# A nanobody interface on a bacterial XRE family transcriptional regulator

Target sequence, possibly a single domain of the regulator: MMTTKISEIISKYRGDKSLRDFATDLSEKMPESISHQTIKNWEEGIKPQYYTILAIFITYDDWRGAFALEILRVLKPELYKPDPIKSA

Starting nanobody (VHH): QVQLQESGGGLVQAGGSLRLSCAASGSPISLYIATWYRQAPGKQREWVATMYRNGSPSYASSVEGRFTLSRDNAKNTVYLQMNSLKPEDTAVYYCNLLSLFGDYWGQGTQVTVSS

Computed backbone of the complex, before any changes:
Amino acid sequence: MMTTKISEIISKYRGDKSLRDFATDLSEKMPESISHQTIKNWEEGIKPQYYTILAIFITYDDWRGAFALEILRVLKPELYKPDPIKSA
Amino acid sequence: QVQLQESGGGLVQAGGSLRLSCAASGSPISLYIATWYRQAPGKQREWVATMYRNGSPSYASSVEGRFTLSRDNAKNTVYLQMNSLKPEDTAVYYCNLLSLFGDYWGQGTQVTVSS
Repeated sequence: MMTTKISEIISKYRGDKSLRDFATDLSEKMPESISHQTIKNWEEGIKPQYYTILAIFITYDDWRGAFALEILRVLKPELYKPDPIKSA
Repeated sequence: QVQLQESGGGLVQAGGSLRLSCAASGSPISLYIATWYRQAPGKQREWVATMYRNGSPSYASSVEGRFTLSRDNAKNTVYLQMNSLKPEDTAVYYCNLLSLFGDYWGQGTQVTVSS
């Protein structure tokens, strides 16, 4: 389910941080803050807005960009062209 | 299309070192998030380490302090330096390169650590 996949990704990247600390980390260089309630809503099954997640990916080239990329693959699987089995 | 080649596996005694390589062609490796996984016989695949696009690394607790990621953009290669190897590190190691539009996997390279 989409909710299970997204909450698993959040858990992976948040680790032991509070929701407030995680939200603060994501918000650091963003034009608009991401609240801890927004993160909680994503964990509980409210679908993240595509453009919010894309903005995170574009903003960061560290773990925050990796977080966003994993969420984007869940939100828009039709936009990804999975590599087929590697061939010689 | 990106082509990816892993190398550097082998047999080594406990306490020894190996360096694994993940070499890419067809696209600059710095555009990708590079991750090493490993899979021992009869176990699920385990995350080992990730290099983010900015070159910063993250490590699983079981390998932190012993394994080091690095990247050579001129050679289009990510390296996993594995020091102080233990028999528990025995596994097939896989490199994954992840981008906005897909991912690529190597064939795996065997690492065997004997006592």

The site combined a helical surface, including target residues F57, W63, A66, L69 and R73, with a loop at Y60 to D62 and a tail running from Y80. In the starting binder, CDR2 lay against the acidic loop, I33 of CDR1 rested on the helical surface, and CDR3 reached across that surface to the tail. Numbering is sequential along each chain and follows no antibody scheme. All structures and binding effects here were computed, and experiments might show something different.

## The helical surface and its borders

The first mutant combined I33S and Y52F. Binder I33 had rested on target A66 and L69, and binder Y52 on target D62, W63 and A66. Predicted affinity was essentially unchanged, so the starting design remained the template, the best design so far on which each mutant was built. S33 only grazed the old partners, while F52 kept those of tyrosine. The pose shifted, adding CDR3 contacts with target E70 and Y80 that may have offset the smaller side chain.

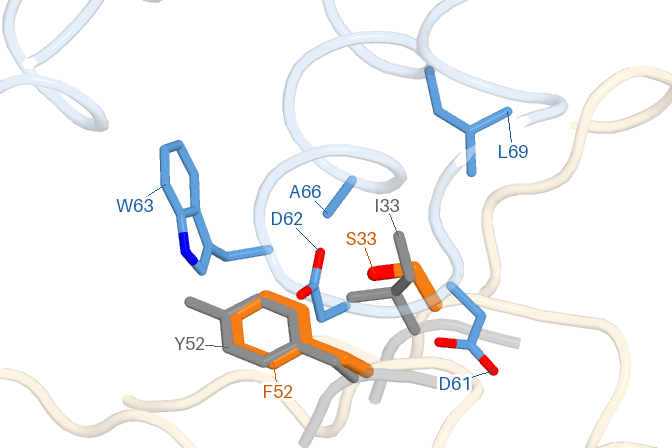
Y52F and I33S near target D62, W63, A66 and L69, with old side chains in gray, new ones in orange and target residues in blue. These views use one predicted model apiece and draw its polar contacts as dashes; the text goes by what most predictions agree on, which may be fewer bonds.

R53I and L100Q came next. Binder R53 had hydrogen-bonded to the backbone of target F57, Y60 and D61, while L100 lay against target F57 and L69 and bonded through its backbone to Y80. The mutant underperformed badly in silico, and no reliable pose emerged. Removing arginine's hydrogen-bond donors or putting a polar amide on a hydrophobic patch could each have been responsible.

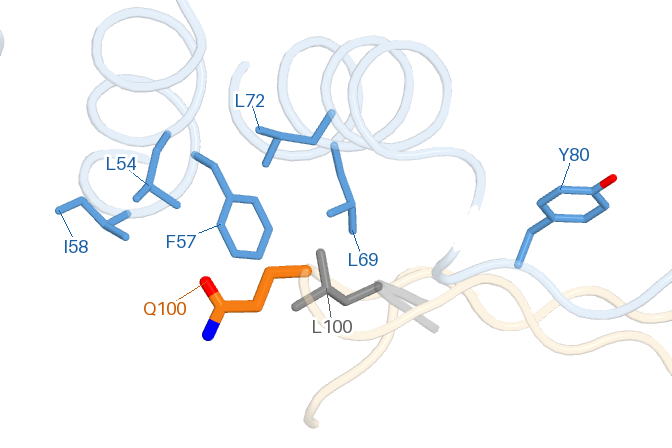
L100Q among target L54, F57, I58, L69, L72 and Y80.

G102W and Y104K altered two CDR3 residues that had only brushed target Y80 and D83, respectively. Predicted affinity increased, and this mutant became the template. The new side chains also made little contact, but their neighbors rearranged. Binder L98 and D103 settled against target Y80, D103 traded its salt bridge with target R73 for a hydrogen bond to Y80, and L100 lost its backbone bond there. Any benefit was probably indirect, and neither substitution could be credited alone.

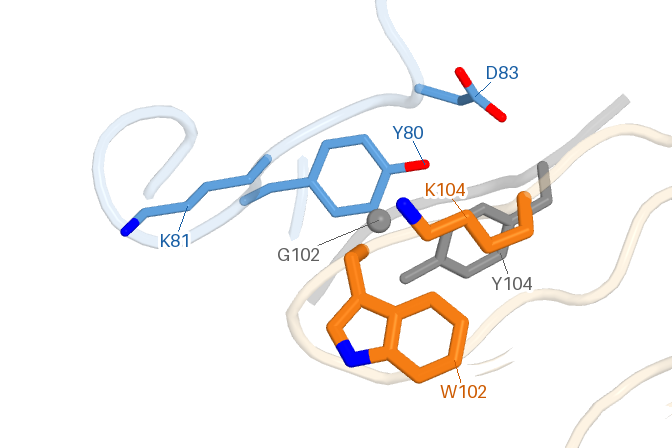
G102W and Y104K beside target Y80, K81 and D83.

R53F was paired with F101Y. Binder R53 had contacted target F57 and D61 and bonded to the Y60 backbone, while F101 lay on target L79 and shared a backbone hydrogen bond with K81. A large decrease in predicted affinity followed. F53 kept the packing and reached target G65, but its ring could not supply the bond to Y60. Y101 kept its backbone bond but left L79, and binder L100 moved from target F57 to L69. The missing polar anchor was one plausible cause.

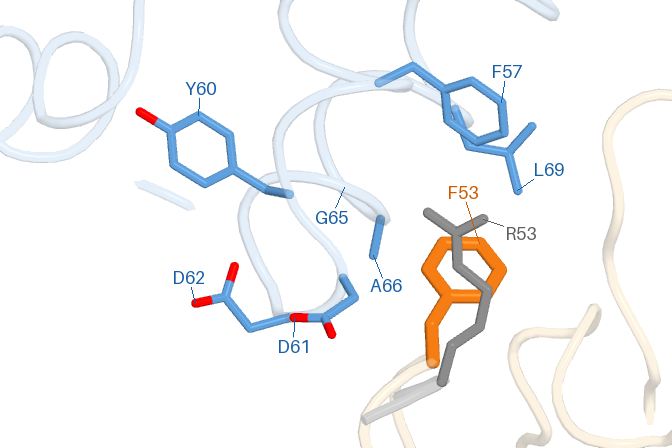
R53F with target F57, Y60, D61 and G65.

Another mutant carried N54I and L98F. Binder N54 had met target D61 backbone to backbone and leaned on D61 and D62, while L98 touched target L69, R73 and Y80. In silico it underperformed the template by a wide margin. I54 lost D62, and F98 exchanged Y80 for E70. Binder R53 formed a salt bridge with D61 but let go of target F57 and Y60, suggesting that one or both substitutions had unseated CDR2.

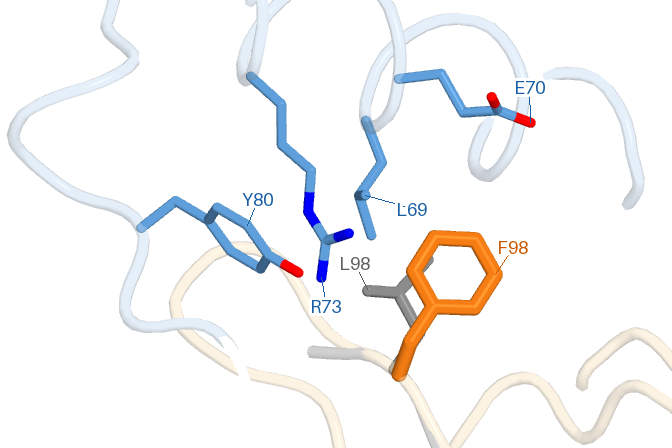
L98F beside target L69, E70, R73 and Y80.

L98G, made alone, removed the binder side chain that had lain against target L69, R73 and Y80. It outperformed the template in silico and was carried forward. G98 scarcely reached R73, but the backbone of neighboring S99 gained a hydrogen bond to that arginine. Glycine's small size and flexibility probably let CDR3 settle in a way that was worth more than the leucine's packing.

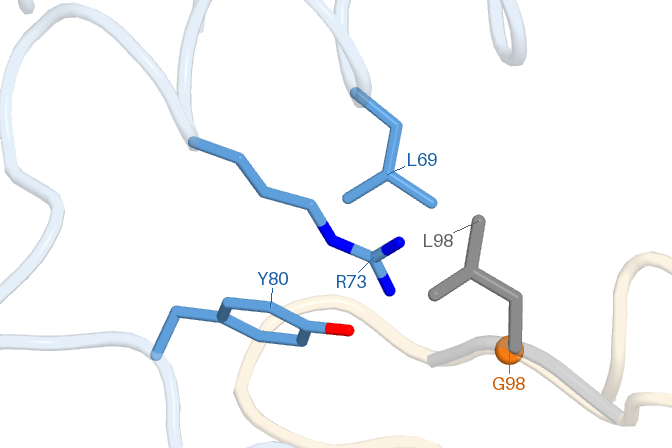
L98G beside target L69, R73 and Y80.

## The tail and the acidic loop

D103N neutralized a binder residue that had hydrogen-bonded to target Y80 and the backbone of D83. Predicted affinity decreased. N103 kept both bonds and added contact with target P82, while binder W102 came away from target K81. These small changes did not clearly explain the result, though a negative charge may have been useful near target R73 and K81 even without a salt bridge.

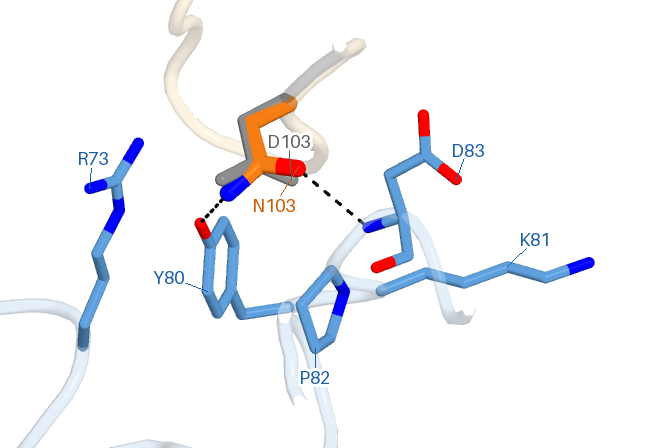
D103N among target R73, Y80, K81, P82 and D83.

Y52R and N54R placed two more arginines in CDR2, where Y52 had covered target D62, W63 and A66 and N54 had engaged D61 and D62. Predicted affinity decreased sharply, and the binder could not be placed with confidence. The acidic loop apparently needed more than opposite charge: long, flexible side chains may have been poor replacements for a flat ring and a compact amide.

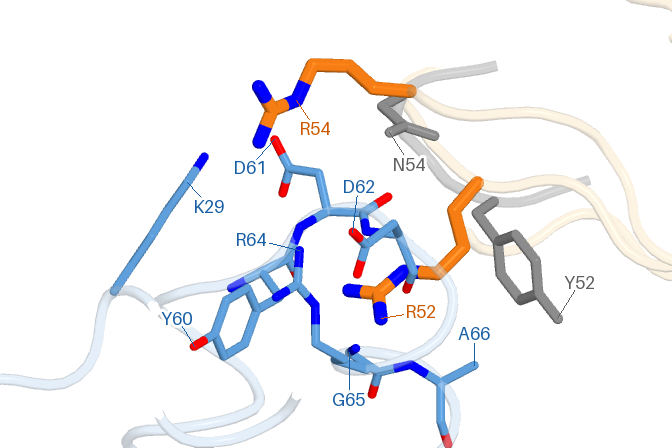
Y52R and N54R, with the mutant laid onto the earlier design's pose, near target Y60, D61, D62, R64 and A66.

F101Y was then made by itself, adding a hydroxyl to a binder residue that lay on target L79 and bonded to the K81 backbone. The mutant matched the template in silico and was not kept. Y101 preserved both interactions. This tolerance suggested that R53F had caused the loss in the earlier pairing, although the template had since changed.

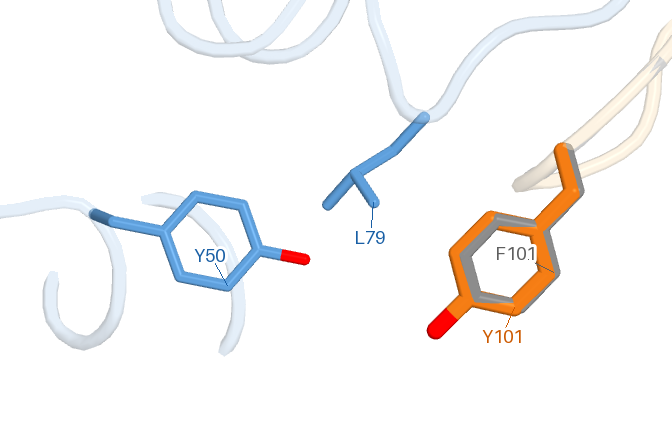
F101Y with target Y50 and L79.

L100P was combined with W102G, which restored the starting glycine. Binder L100 had been resting on target L54 and F57, and W102 on target K81. With an increase in predicted affinity, this mutant became the template. The pose shifted: P100 touched L54, F57 and L72 and made a backbone hydrogen bond to target Y80, while G102 made little contact. Binder I33 gained target F57 and L69, and framework Q39 reached target I85, as S99 released R73 and F101 released L79 and K81. Proline may have stiffened the loop while fitting the hydrophobic patch, but removing tryptophan could also have allowed the move.

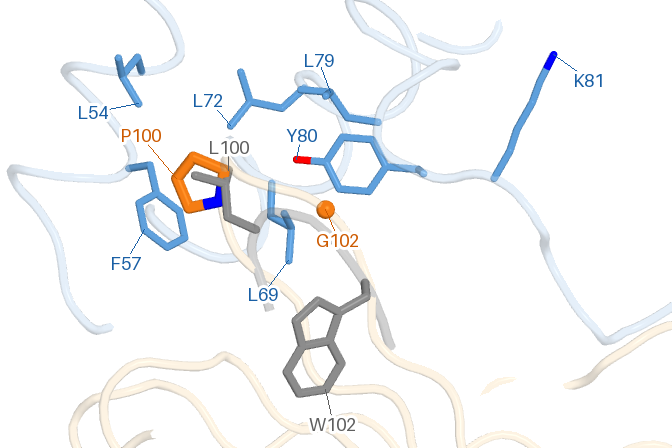
L100P and W102G with target L54, F57, L72, L79, Y80 and K81.

N54Y and S99F introduced two aromatic rings. Binder N54 had engaged target D61 and D62, and the S99 backbone now bonded to target Y80. The pair underperformed severely in silico. F99 kept its bond, but Y54 lost D62, and binder positions 53 and 54 no longer met D61 backbone to backbone. Binder I33 and Y52 also left target A66. The disturbance centered on CDR2, pointing toward N54Y without isolating it.

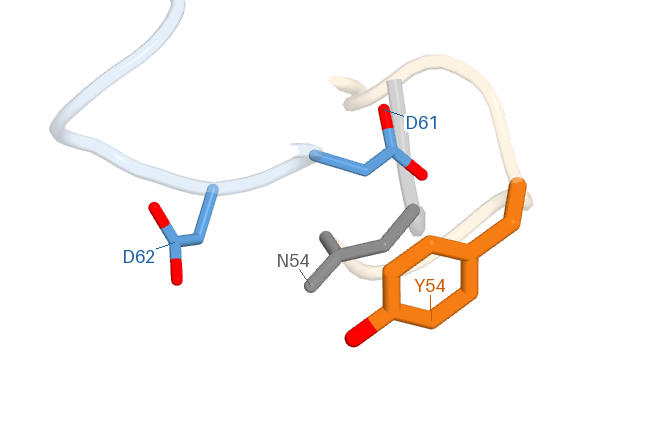
N54Y beside target D61 and D62.

## The CDR3 rim around target Y80

F101Y was repeated in the shifted pose, where binder F101 only skimmed target L79 and Y80. Predicted affinity held steady, and the template was retained. Y101 was just as peripheral, which probably explained the tolerance, although some framework contacts with target I85 and K86 disappeared.

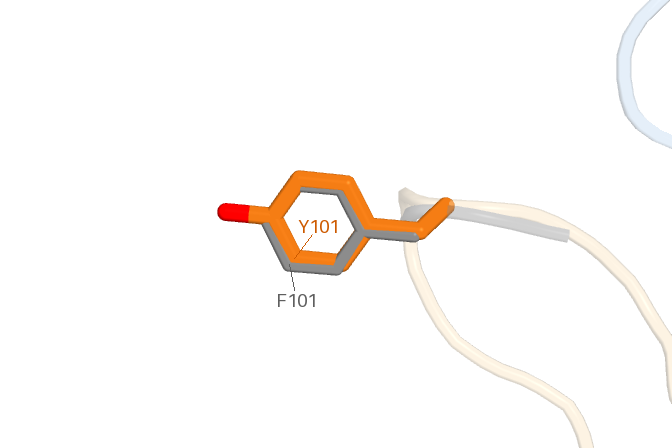
F101Y, with no target residue close enough to be drawn.

D103E lengthened a binder side chain that, in this template, formed a salt bridge with target R73 and leaned on Y80. There was no appreciable change in predicted affinity, so aspartate stayed. E103 kept both interactions, while binder Q39 lost its hold on target I85 and K86. Together with D103N, this suggested that charge mattered more here than length.

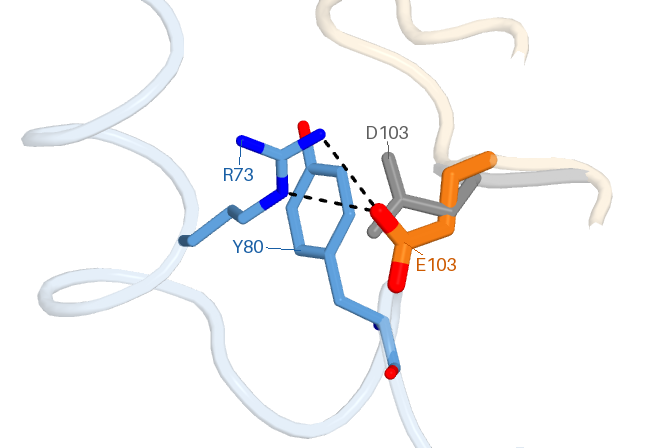
D103E with target R73 and Y80.

Y52F and G102D were made together. Binder Y52 had lain on target D62, W63 and A66, and G102 had lightly touched L79 and Y80. The mutant underperformed in silico. F52 retained its partners, but D102 found no stable contact, binder S99 lost its bond to Y80, and framework contacts with the tail thinned. Aspartate may have restricted a CDR3 shape that glycine allowed, though this pair alone could not show that.

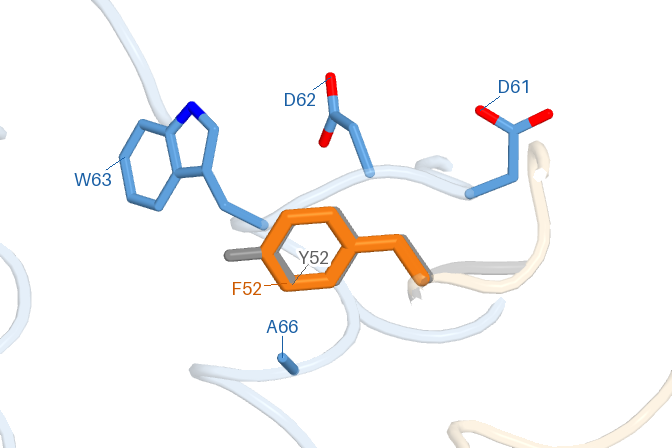
Y52F near target D61, D62, W63 and A66.

## CDR2 and the base of CDR3

N54H changed only the binder asparagine that had rested on target D61 and D62 and bonded to the D61 backbone. Predicted affinity decreased steeply. H54 still hydrogen-bonded to D61, but it lost D62, and the backbone-to-backbone bonds from both positions 53 and 54 were gone. The ring probably distorted a closely fitted turn, for which other hydrogen bonds were no substitute.

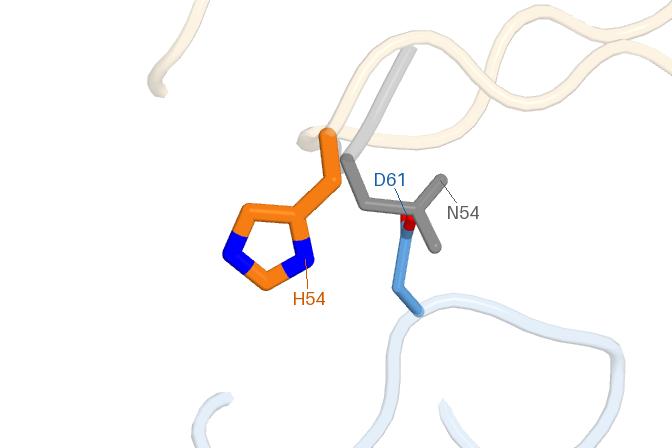
N54H beside target D61, with the old binder laid onto the new pose.

N54G was combined with P100L. Binder N54 had held target D61 and D62, while P100 sat on L54, F57 and L72 and bonded to Y80. The mutant performed on a par with the template in silico and was not adopted. G54 lost its side-chain contacts but kept the backbone bond to D61. L100 touched L54, F57 and I58, without the bond to Y80. Glycine and asparagine both readily adopt turn conformations that other residues resist, so backbone shape may have been the main requirement at position 54.

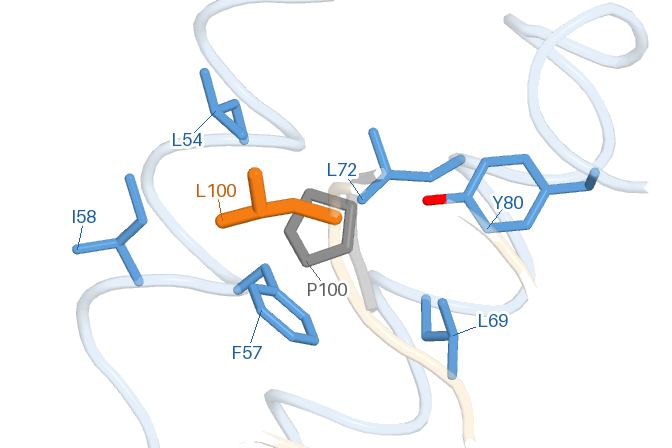
P100L among target L54, F57, I58, L72 and Y80.

Y52F alone removed the hydroxyl from the binder ring that covered target D62, W63 and A66. Predicted affinity stayed level, and tyrosine was kept. F52 made the same contacts, although binder Q39 and R45 lost contacts with the tail. The ring therefore seemed sufficient, which made G102D the likely cause of the earlier decrease on this template.

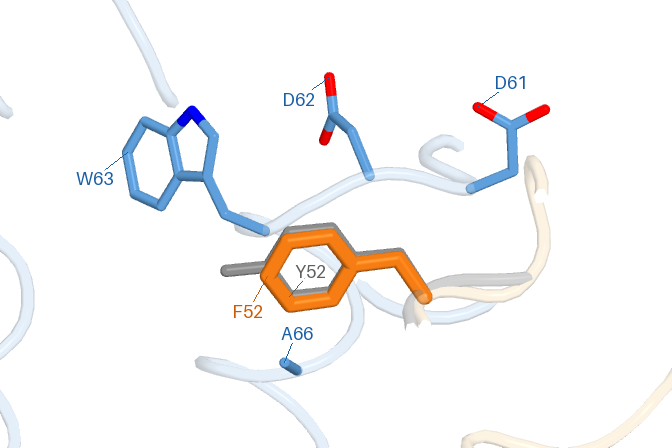
Y52F against target D62, W63 and A66.

R53H was paired with N96E. Binder R53 had lain on target F57 and D61 and bonded to the backbones of F57 and Y60, while N96 hydrogen-bonded to target R73. The result was a large decrease in predicted affinity. E96 formed a salt bridge with R73, and H53 kept its packing and its backbone bond to D61 but lost the bonds to F57 and Y60. The resemblance to R53F suggested that arginine's reach and donors mattered, though a cost from N96E could not be excluded.

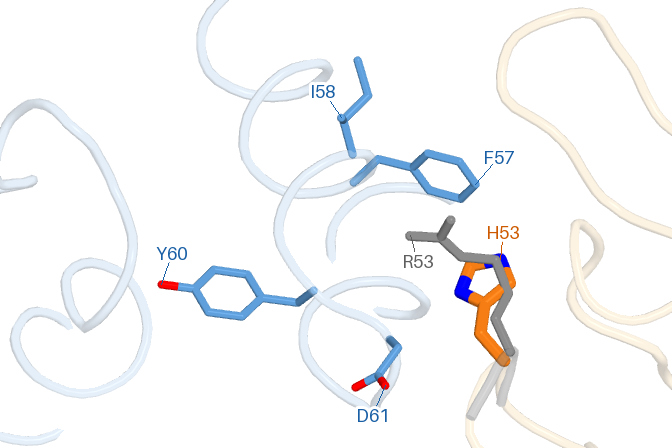
R53H with target F57, I58, Y60 and D61.

G98V added a branched side chain where the binder's glycine had hardly reached target L69 and R73. This mutant greatly underperformed the template in silico. V98 contacted L69 and Y80, and binder P100 gained L69, but N96 lost its bond to R73, I33 left target F57, and Q39 lost its bond to target K86. As L98G had suggested, filling this space probably cost more across the interface than it gained locally.

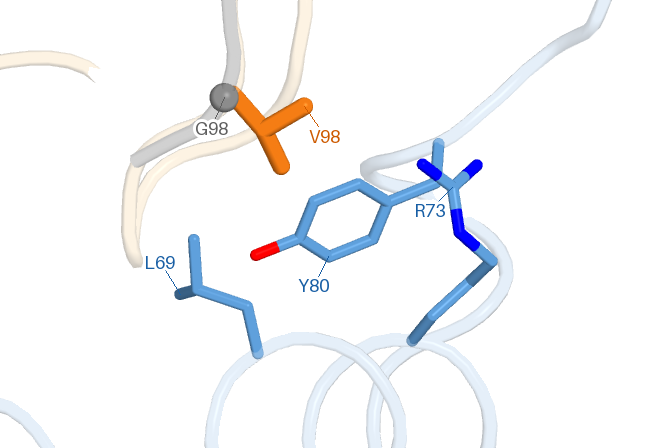
G98V beside target L69, R73 and Y80.

## The whole interface

The best design carried L98G, L100P and Y104K, with position 102 back at glycine. It far outperformed the starting nanobody in silico, and its interface was predicted with confidence.

Final sequence: QVQLQESGGGLVQAGGSLRLSCAASGSPISLYIATWYRQAPGKQREWVATMYRNGSPSYASSVEGRFTLSRDNAKNTVYLQMNSLKPEDTAVYYCNLGSPFGDKWGQGTQVTVSS

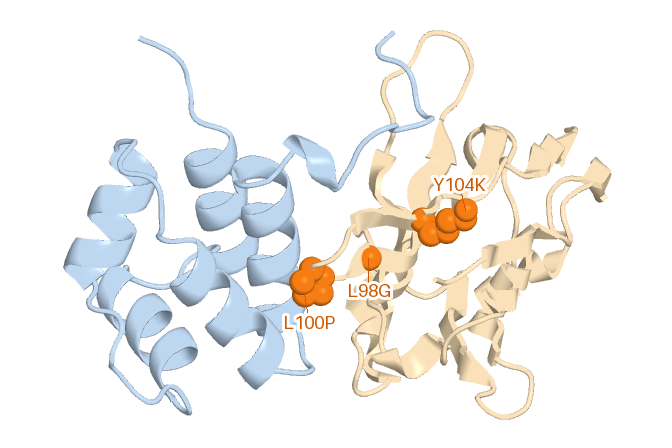
The final complex, with the target in pale blue, the binder in pale orange and side chains that differ from the start as orange spheres.

At the target's acidic loop, the predictions favored a precisely fitted CDR2. Binder position 52 suited an aromatic ring, either tyrosine or phenylalanine, over target W63 and A66. Position 53 suited arginine, which reached the backbone of target F57 and Y60. Every mutant replacing it fared far worse, though each carried a second substitution. Position 54 suited asparagine, with glycine tolerated in one pairing. Histidine there was costly by itself, as were pairs containing isoleucine, tyrosine or arginine.

On the helical surface, the favored design placed binder I33 against target F57, A66 and L69, although a mutant with serine there was tolerated early on. Position 100 suited a nonpolar residue, proline or leucine, against target L54 and F57. Position 98 did best as glycine, with leucine and valine both disfavored. Target R73 was met by binder N96 and by an acidic residue of either length at 103.

Along the tail, binder position 101 accepted phenylalanine or tyrosine, aspartate at 102 appeared unfavorable, and the contribution of K104 was never isolated. Framework Q39, R45, Y94 and W105 gathered around target I85, but several of those contacts were lost without a predicted penalty. Overall, the predictions favored keeping CDR2's backbone bonds to target D61, covering the patch around F57, offering R73 a negative charge and avoiding bulk at binder positions 54 and 98.